Designing a minibinder for a STAS domain protein

A tryptophan on a helix, with leucine and alanine a turn away and a methionine on a nearby strand, is the landmark of this site on a STAS domain-containing protein from Streptosporangiales. The starting design is a helical minibinder of 72 residues. Nothing here comes from an assay: all structures and effects on binding are computed predictions.

Target sequence: MYDRRPPRSRMTFETDDRARVTLVSHPFGLRITGEIDRGNRHLLAGALTWALLAGSHDIRLDLSGLTFIDVAGMRLIVTAAARLSSDREVILDPISPAVRRVLSLTGWDQAPGLRVCS

Starting binder: SEEEERKFREAIYLLALYGISYEEAKRRAEEFVKFFGDDEERKEFFERFLKALERYKELYEEWEKAFREAER

Here is the predicted structure of the unmutated complex.
Amino acid sequence: MYDRRPPRSRMTFETDDRARVTLVSHPFGLRITGEIDRGNRHLLAGALTWALLAGSHDIRLDLSGLTFIDVAGMRLIVTAAARLSSDREVILDPISPAVRRVLSLTGWDQAPGLRVCS
Amino acid sequence: SEEEERKFREAIYLLALYGISYEEAKRRAEEFVKFFGDDEERKEFFERFLKALERYKELYEEWEKAFREAER
């Protein structure tokens, strides 16, 4: 007996009408789509807390579908990266134009523990 | 281990801070046991986290209440 398509693990966190955050196992990390602002920023904060607890290696964030994020939302990601041990990174791969704009305004593409893929 | 317990307490505190109910945190931790499939080390890690969450239930609910009141 064999299984030609190994299972992939996903966990969708609470969503509202504007955003969706999904933890995935291959590669380990989060996929974030939609818009993150004051009204739903807690969703991202919770998902990052779980990812930090659950992972033992790098955490990869697929932000290609993230159409809006405010500075406070990006700060959550930067803070999560800063909390990792020095041998782990949060990797933003790929980013959206909205994410690129906030990173440019803040300079946080140079933050410790964070790597931005072009 | 002592470092693991510290990691558990930090995660538990932050979940409460972010307004995640105790029941949701417990349900989510149970989902993580399944999420890792046949990775026995990670499954056992989350089984230990579930036990820690139960030990901290009263404190979790106190933090949750305090954080909710501080938002006023």

Each mutant is built from the running best, initially the starting design, and compared with it. Residues belong to the binder unless introduced as the target's.

What does F35V/F46Y do? Phe35 in helix 2 lies across target Ser9, Arg10, Met11, Leu23 and Ser25, while Phe46 in helix 3 meets target Trp50, Leu53 and Ala54.

Result: Predicted affinity falls sharply, and the binder cannot be placed reliably. Valine may cover too little surface, or tyrosine's hydroxyl may suit a nonpolar patch poorly.

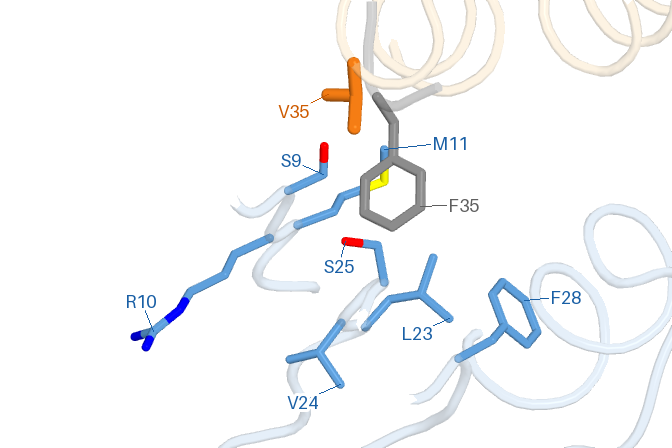
F35V, overlaid on the earlier pose near target Met11, Leu23 and Ser25, with the old side chain gray, the new one orange and target residues blue. Dashes in these pictures mark polar contacts in a single prediction; the discussion ignores those that don't recur across predictions.

How does F8L/L14K/F32W/F36R fare? In helix 1, Phe8 grazes target Leu53 and Leu14 rests on target Thr49. In helix 2, Phe32 sits among target Met11, Phe13, Leu23, Trp50 and Ala54, and Phe36 also touches that alanine.

Result: It scores far below the running best, with no dependable binding arrangement. New charges at packing positions and a bulkier ring at 32 are plausible causes.

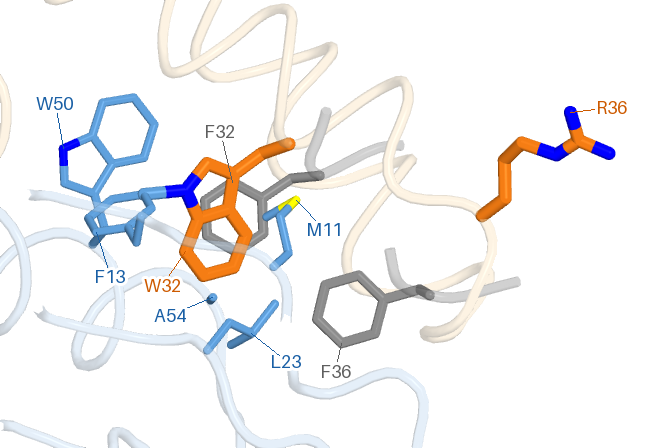
F32W/F36R with target Met11, Phe13, Leu23, Trp50 and Ala54.

What about K7I/F45T? Lys7 in helix 1 and Phe45 in helix 3 both contact target Leu53, and the lysine lies near the like-charged target Arg88.

Result: The pair is predicted to diminish binding. Both replacements only skim target Leu53, suggesting that lost packing outweighs any relief from repulsion.

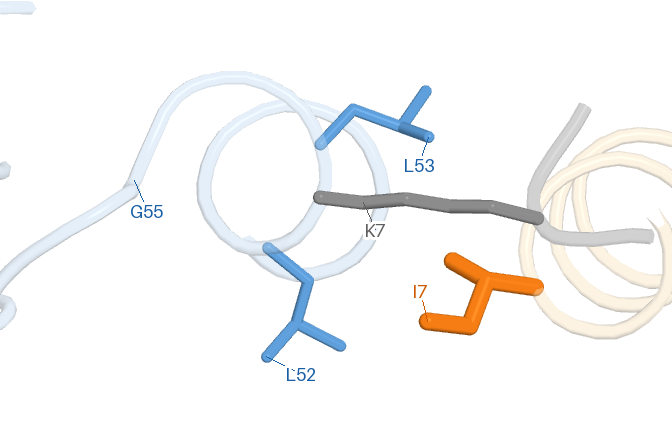
K7I beside target Leu52, Leu53 and Gly55.

What happens with R28T/K34E, both in helix 2? Arg28 lies against target Met11, Phe13 and Trp50 and hydrogen-bonds to the backbone of target Thr12. Lys34 has no lasting contact.

Result: Predicted affinity rises, and this mutant becomes the running best. Thr28 gives up the hydrogen bond but still touches target Phe13 and Trp50, while Glu34 brushes target Arg8. Less positive charge may suit this arginine-rich end of the target, though neither mutation can be credited alone.

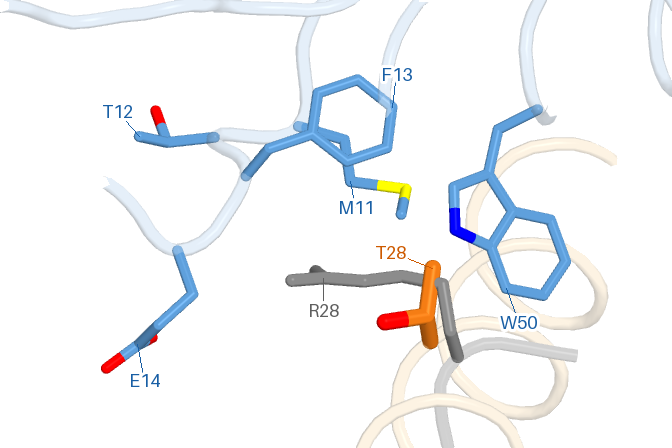
R28T with target Met11, Thr12, Phe13 and Trp50.

How does helix 3 respond to F46I/F49W? Both phenylalanines press against target Trp50 and Leu53, and Phe46 also meets target Ala54.

Result: A large predicted loss follows. Trp49 keeps the old partners, but Ile46 only grazes target Ala54, which points to lost packing at 46 as one cause.

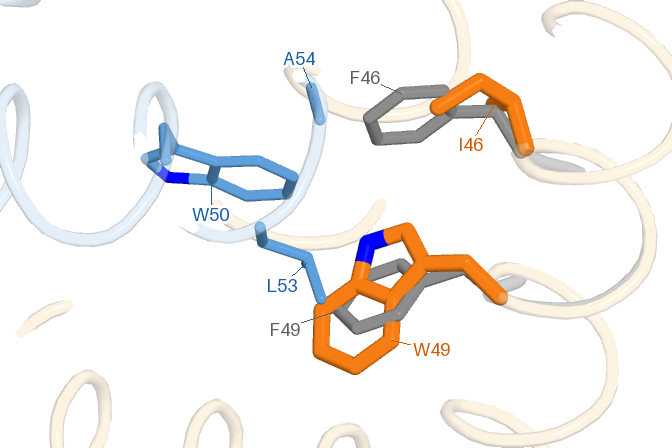
F46I/F49W facing target Trp50, Leu53 and Ala54.

What does L15W/F46M bring? Leu15 in helix 1 contacts target Thr49 and Trp50, and Phe46 shares that tryptophan.

Result: Predicted affinity falls steeply, and no convincing complex emerges. Tryptophan may crowd position 15, and flexible methionine may be a poor substitute for a flat ring.

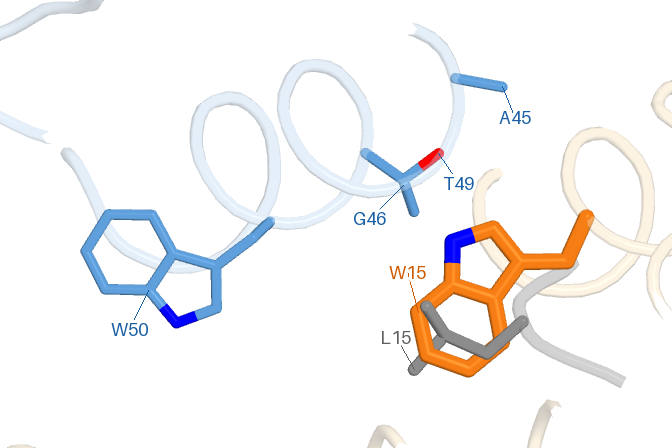
L15W near target Ala45, Gly46, Thr49 and Trp50.

What follows from L14E/L15Y/E34N/D38N? Both leucines touch target Thr49, with Leu15 also on target Trp50. Glu34 skims target Arg8, and Asp38, in a loop, skims target Arg5.

Result: The set is predicted to be very harmful. Yet Glu14 gains a hydrogen bond to target Thr49 and a salt bridge to target Arg83, and Tyr15 keeps leucine's partners. The contacts do not explain the loss.

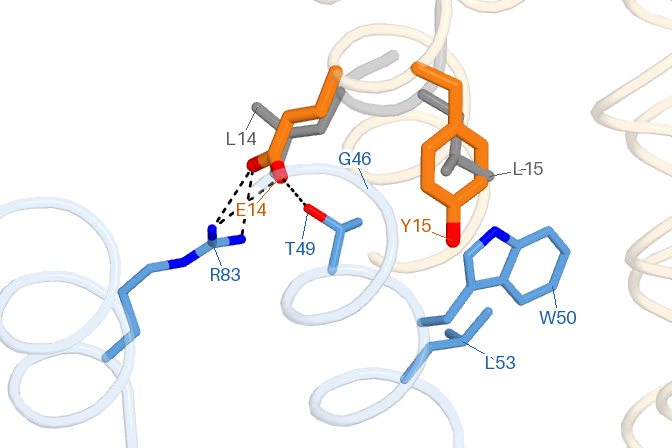
L14E/L15Y with target Thr49, Trp50 and Arg83.

How about L15I/Y18L? Leu15 sits on target Thr49 and Trp50, and Tyr18, a turn along helix 1, on target Ala45.

Result: This scores below the running best. Leu18 still reaches the alanine, but positions 14 and 15 both lose target Thr49. Isoleucine branches closer to the backbone than leucine and may fit less well.

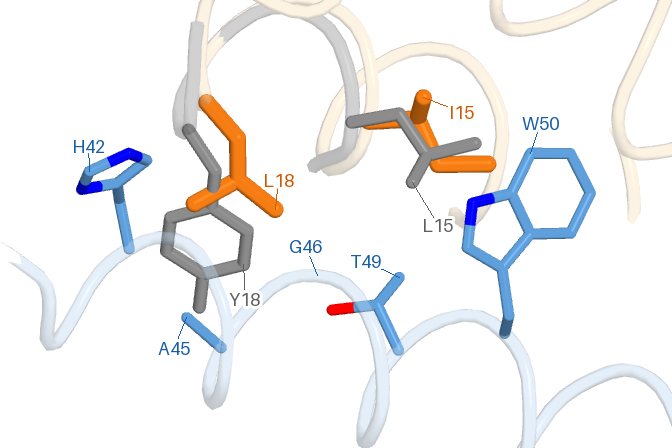
L15I/Y18L alongside target Ala45, Thr49 and Trp50.

What is the effect of F8L/E34D? Phe8 makes only glancing contact with target Leu53, as Glu34 does with target Arg8.

Result: The pair is predicted to be harmless but no real help, and is not kept. Leu8 has no regular partner, while Asp34 forms a salt bridge with target Arg5. Such a bridge may be worth little at the edge of the site, where water competes.

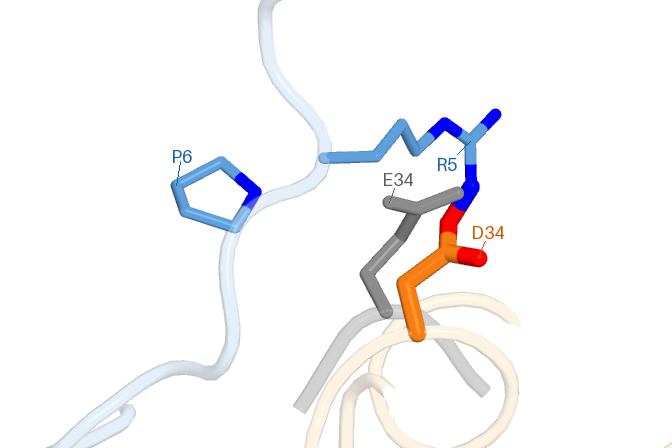
E34D next to target Arg5 and Pro6.

What comes of D38H/F46N? Asp38 brushes target Arg5, while Phe46 covers target Trp50, Leu53 and Ala54.

Result: The mutations are predicted to diminish binding greatly. His38 finds target Pro7, but Asn46 retains only a faint touch on target Ala54. A small polar amide probably cannot replace the ring's hydrophobic surface.

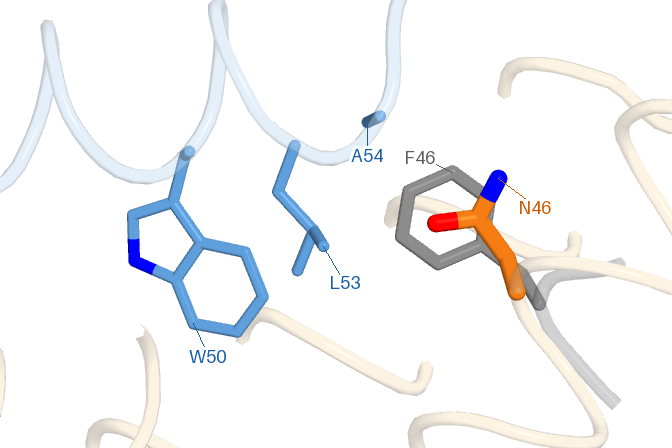
F46N with target Trp50, Leu53 and Ala54.

Where does K7M/F8K/F36H/F46E lead? Lys7 and, marginally, Phe8 touch target Leu53, Phe36 touches target Ala54, and Phe46 spans both of these and target Trp50.

Result: Predicted affinity falls a long way, leaving the binder's position uncertain. Charged and polar groups are costly to strip of water, and this nonpolar patch likely offers little in return.

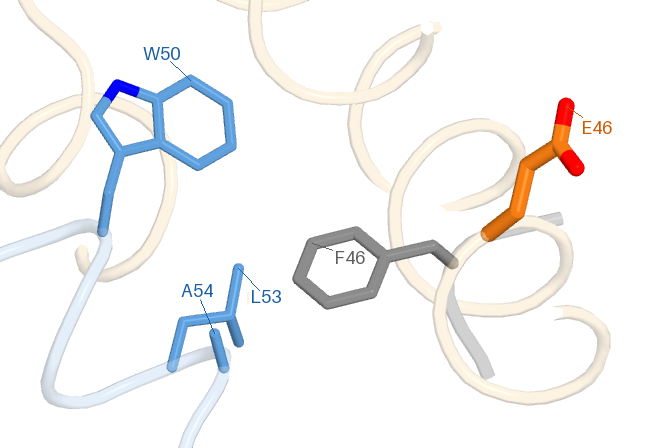
F46E, overlaid on the earlier pose, by target Trp50, Leu53 and Ala54.

How does F35H/D38K compare? Phe35 spreads over target Arg8 through Met11, Leu23 and Ser25, whereas Asp38 hardly reaches target Arg5.

Result: Predicted affinity is about unchanged, and the running best stays. His35 touches target Leu23 and hydrogen-bonds to target Ser25, and Lys38 has no stable contact. Keeping a flat ring and adding that bond may offset the smaller footprint.

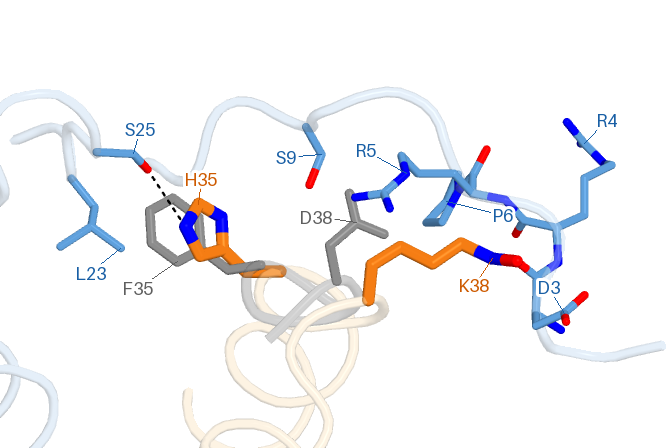
F35H/D38K with target Arg5, Ser9, Leu23 and Ser25.

What does E31Y/D38N do? Glu31 in helix 2 leans on target Met11, and Asp38 lightly touches target Arg5.

Result: There is a predicted loss. Tyr31 adds target Arg8, but Phe32 loses target Phe13, Phe35 loses target Met11 and Phe46 loses target Trp50. The new ring may be unsettling the packing around it.

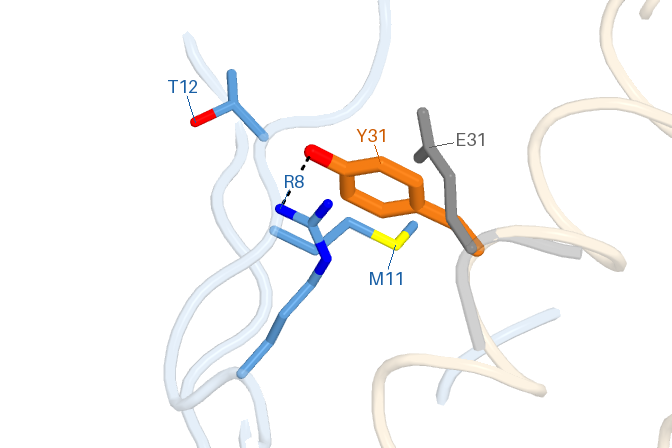
E31Y near target Arg8, Met11 and Thr12.

What about Y18H/A25T/E31R/F32L? Tyr18 contacts target Ala45. In helix 2, Ala25 grazes target Trp50, Glu31 meets target Met11, and Phe32 lies among target Met11, Phe13, Leu23, Trp50 and Ala54.

Result: Together they are predicted to boost binding, and all four enter the running best. Thr25 now rests against target Trp50, Arg31 adds a hydrogen bond to the backbone of target Thr12, Leu32 keeps target Met11 and Trp50, and His18 keeps target Ala45. Elsewhere, Arg27 forms a salt bridge with target Glu14, and Leu15 reaches target Gly46. Helix 2 may be better seated, but the individual contributions cannot be separated.

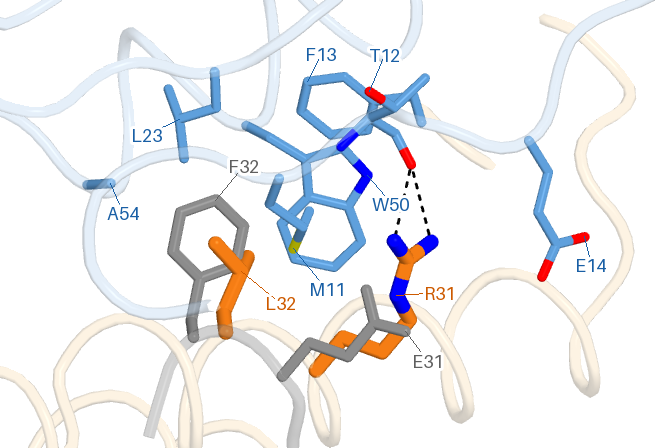
E31R/F32L with target Met11, Thr12, Phe13 and Trp50.

How does I20R/D38N/F46K/F49W turn out? In the loops, Ile20 skims target His42 and Gly46, and Asp38 now skims target Arg8. Phe46 and Phe49 both lie on target Trp50 and Leu53.

Result: It scores far below the running best and yields no trustworthy placement. Lysine's charge facing the hydrophobic patch is one likely contributor.

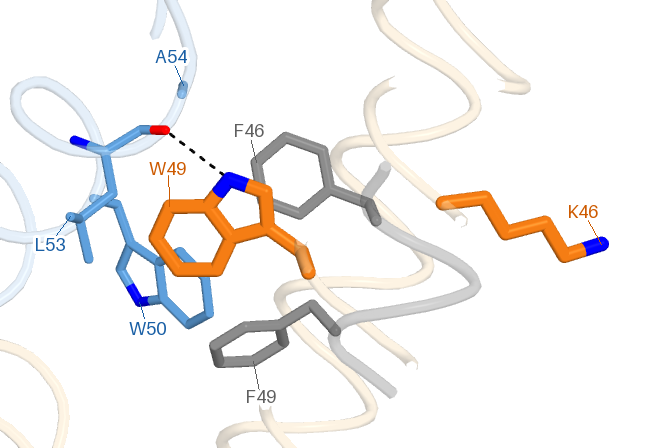
F46K/F49W beside target Trp50, Leu53 and Ala54.

What happens with R27Y/T28S/F35L/F45H? Arg27 pairs with target Glu14, Thr28 touches target Phe13 and Trp50, Phe35 spans target Ser9 to Met11 and Leu23 to Ser25, and Phe45 meets target Leu53.

Result: The predicted loss is large. The salt bridge disappears, Ser28 loses target Phe13, and Leu35 misses the target strand from Leu23 to Ser25. His45 hydrogen-bonds to the backbone of target Leu53, apparently too little to compensate.

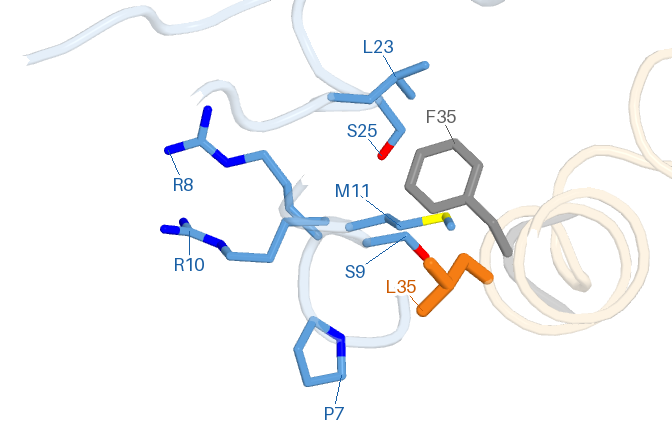
F35L with target Ser9, Arg10, Met11, Leu23 and Ser25.

What does L15A/H18F/L32I/F49R bring? Leu15 covers target Gly46, Thr49 and Trp50, and His18 touches target Ala45. Leu32 meets target Met11 and Trp50, and Phe49 meets target Trp50 and Leu53.

Result: Predicted affinity falls heavily. The binder shifts, with Phe18 reaching target Leu48, Leu76, Thr79 and Ala80, while positions 15, 25 and 49 all leave target Trp50. The new patch seems a poor exchange for enclosing the tryptophan.

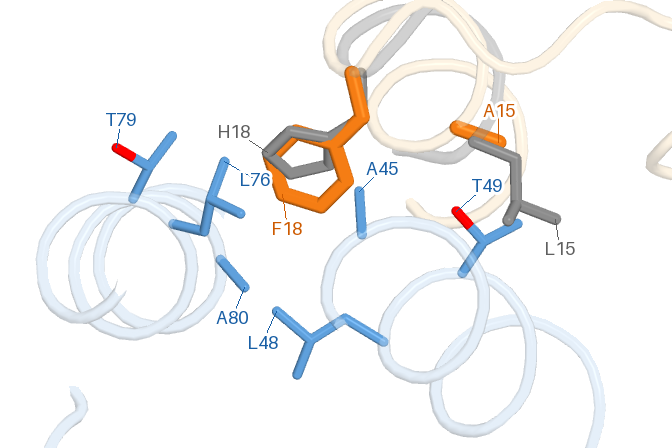
L15A/H18F near target Leu48, Thr49 and Leu76, with the old binder overlaid on the new pose.

How does A11E/L15Y/F35I/F49L fare? Ala11 in helix 1 contacts target Leu53, Leu15 and Phe49 flank target Trp50, and Phe35 lies over the target strands bearing Met11 and Leu23.

Result: The combination is predicted to be strongly harmful. The binder moves, Glu11 forms a salt bridge with target Arg83, and Glu11 and Tyr15 hydrogen-bond to target Thr49. However, Tyr15 leaves target Trp50 and Leu49 has no consistent partner, so the polar bonds probably fail to repay the lost packing.

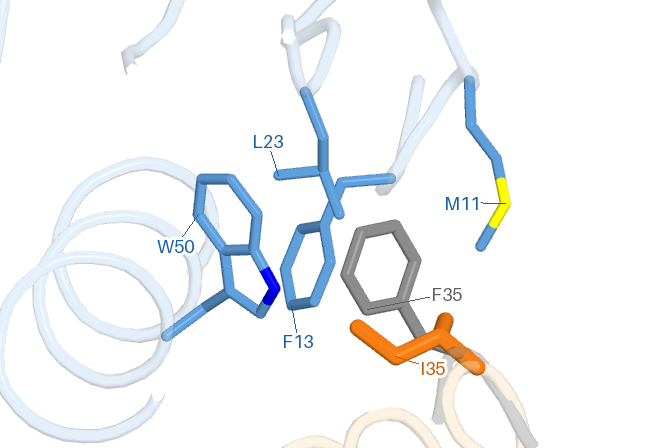
F35I near target Met11, Phe13 and Leu23, with the old binder overlaid on the new pose.

What comes of L15S/L32A/E34L/G37I? Leu15 and Leu32 both bear on target Trp50, Glu34 brushes target Arg8, and the loop residue Gly37 has no persistent contact.

Result: This mutant scores far below the running best, with no well-defined complex. Shortening both leucines may leave gaps beside the tryptophan, and replacing glycine may strain the loop.

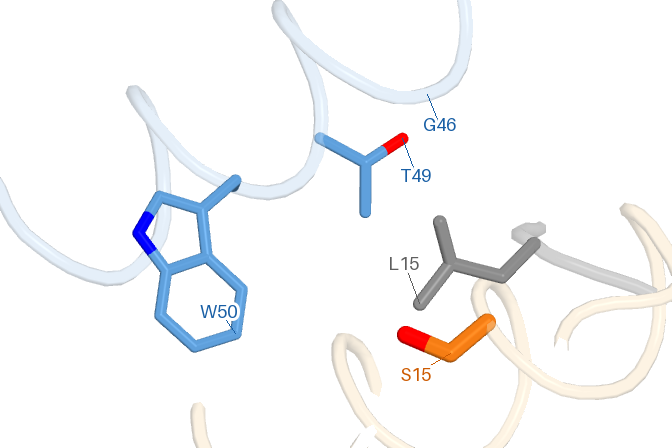
L15S with target Gly46, Thr49 and Trp50.

The overall best design carries Y18H/A25T/R28T/E31R/F32L/K34E. Its predicted affinity is far above that of the starting design, and its interface is modelled with confidence.

Final binder: SEEEERKFREAIYLLALHGISYEETKRTAERLVEFFGDDEERKEFFERFLKALERYKELYEEWEKAFREAER

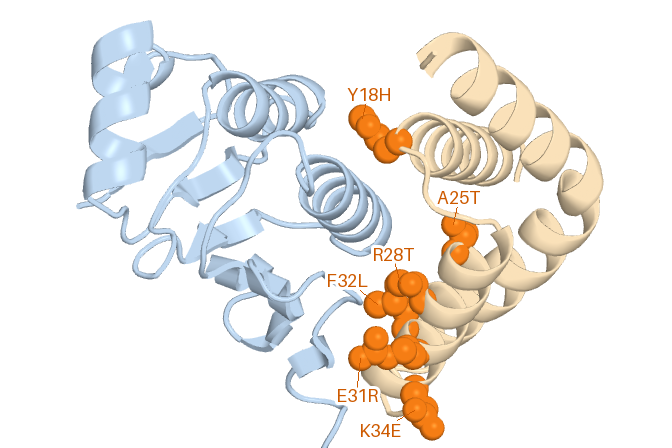
The final complex, with the target pale blue, the binder pale orange and side chains that differ from the start as orange spheres.

The predictions favor a binder that wraps target Trp50 and Leu53 in nonpolar side chains from three helices: Ala11 and Leu15, Ala29 and Leu32, and Phe45, Phe46 and Phe49. Leucine at 15 and phenylalanine at 46 and 49 look especially worth keeping, since every mutant replacing one scores lower, although always with other mutations present. Compact threonines at 25 and 28 complete the surround of the tryptophan.

Over the target's strands, the predictions favor a flat ring at 35, either phenylalanine or, in the one pairing tried, histidine. Arginines suit 27 and 31, where they reach target Glu14 and the backbone of target Thr12. Positions 8, 34 and 38 appear more forgiving.

They argue against charges or small polar groups at the hydrophobic positions, against enlarging or trimming the leucines at 15 and 32 too far, and against giving up packing around target Trp50 and Leu53 for new hydrogen bonds or salt bridges.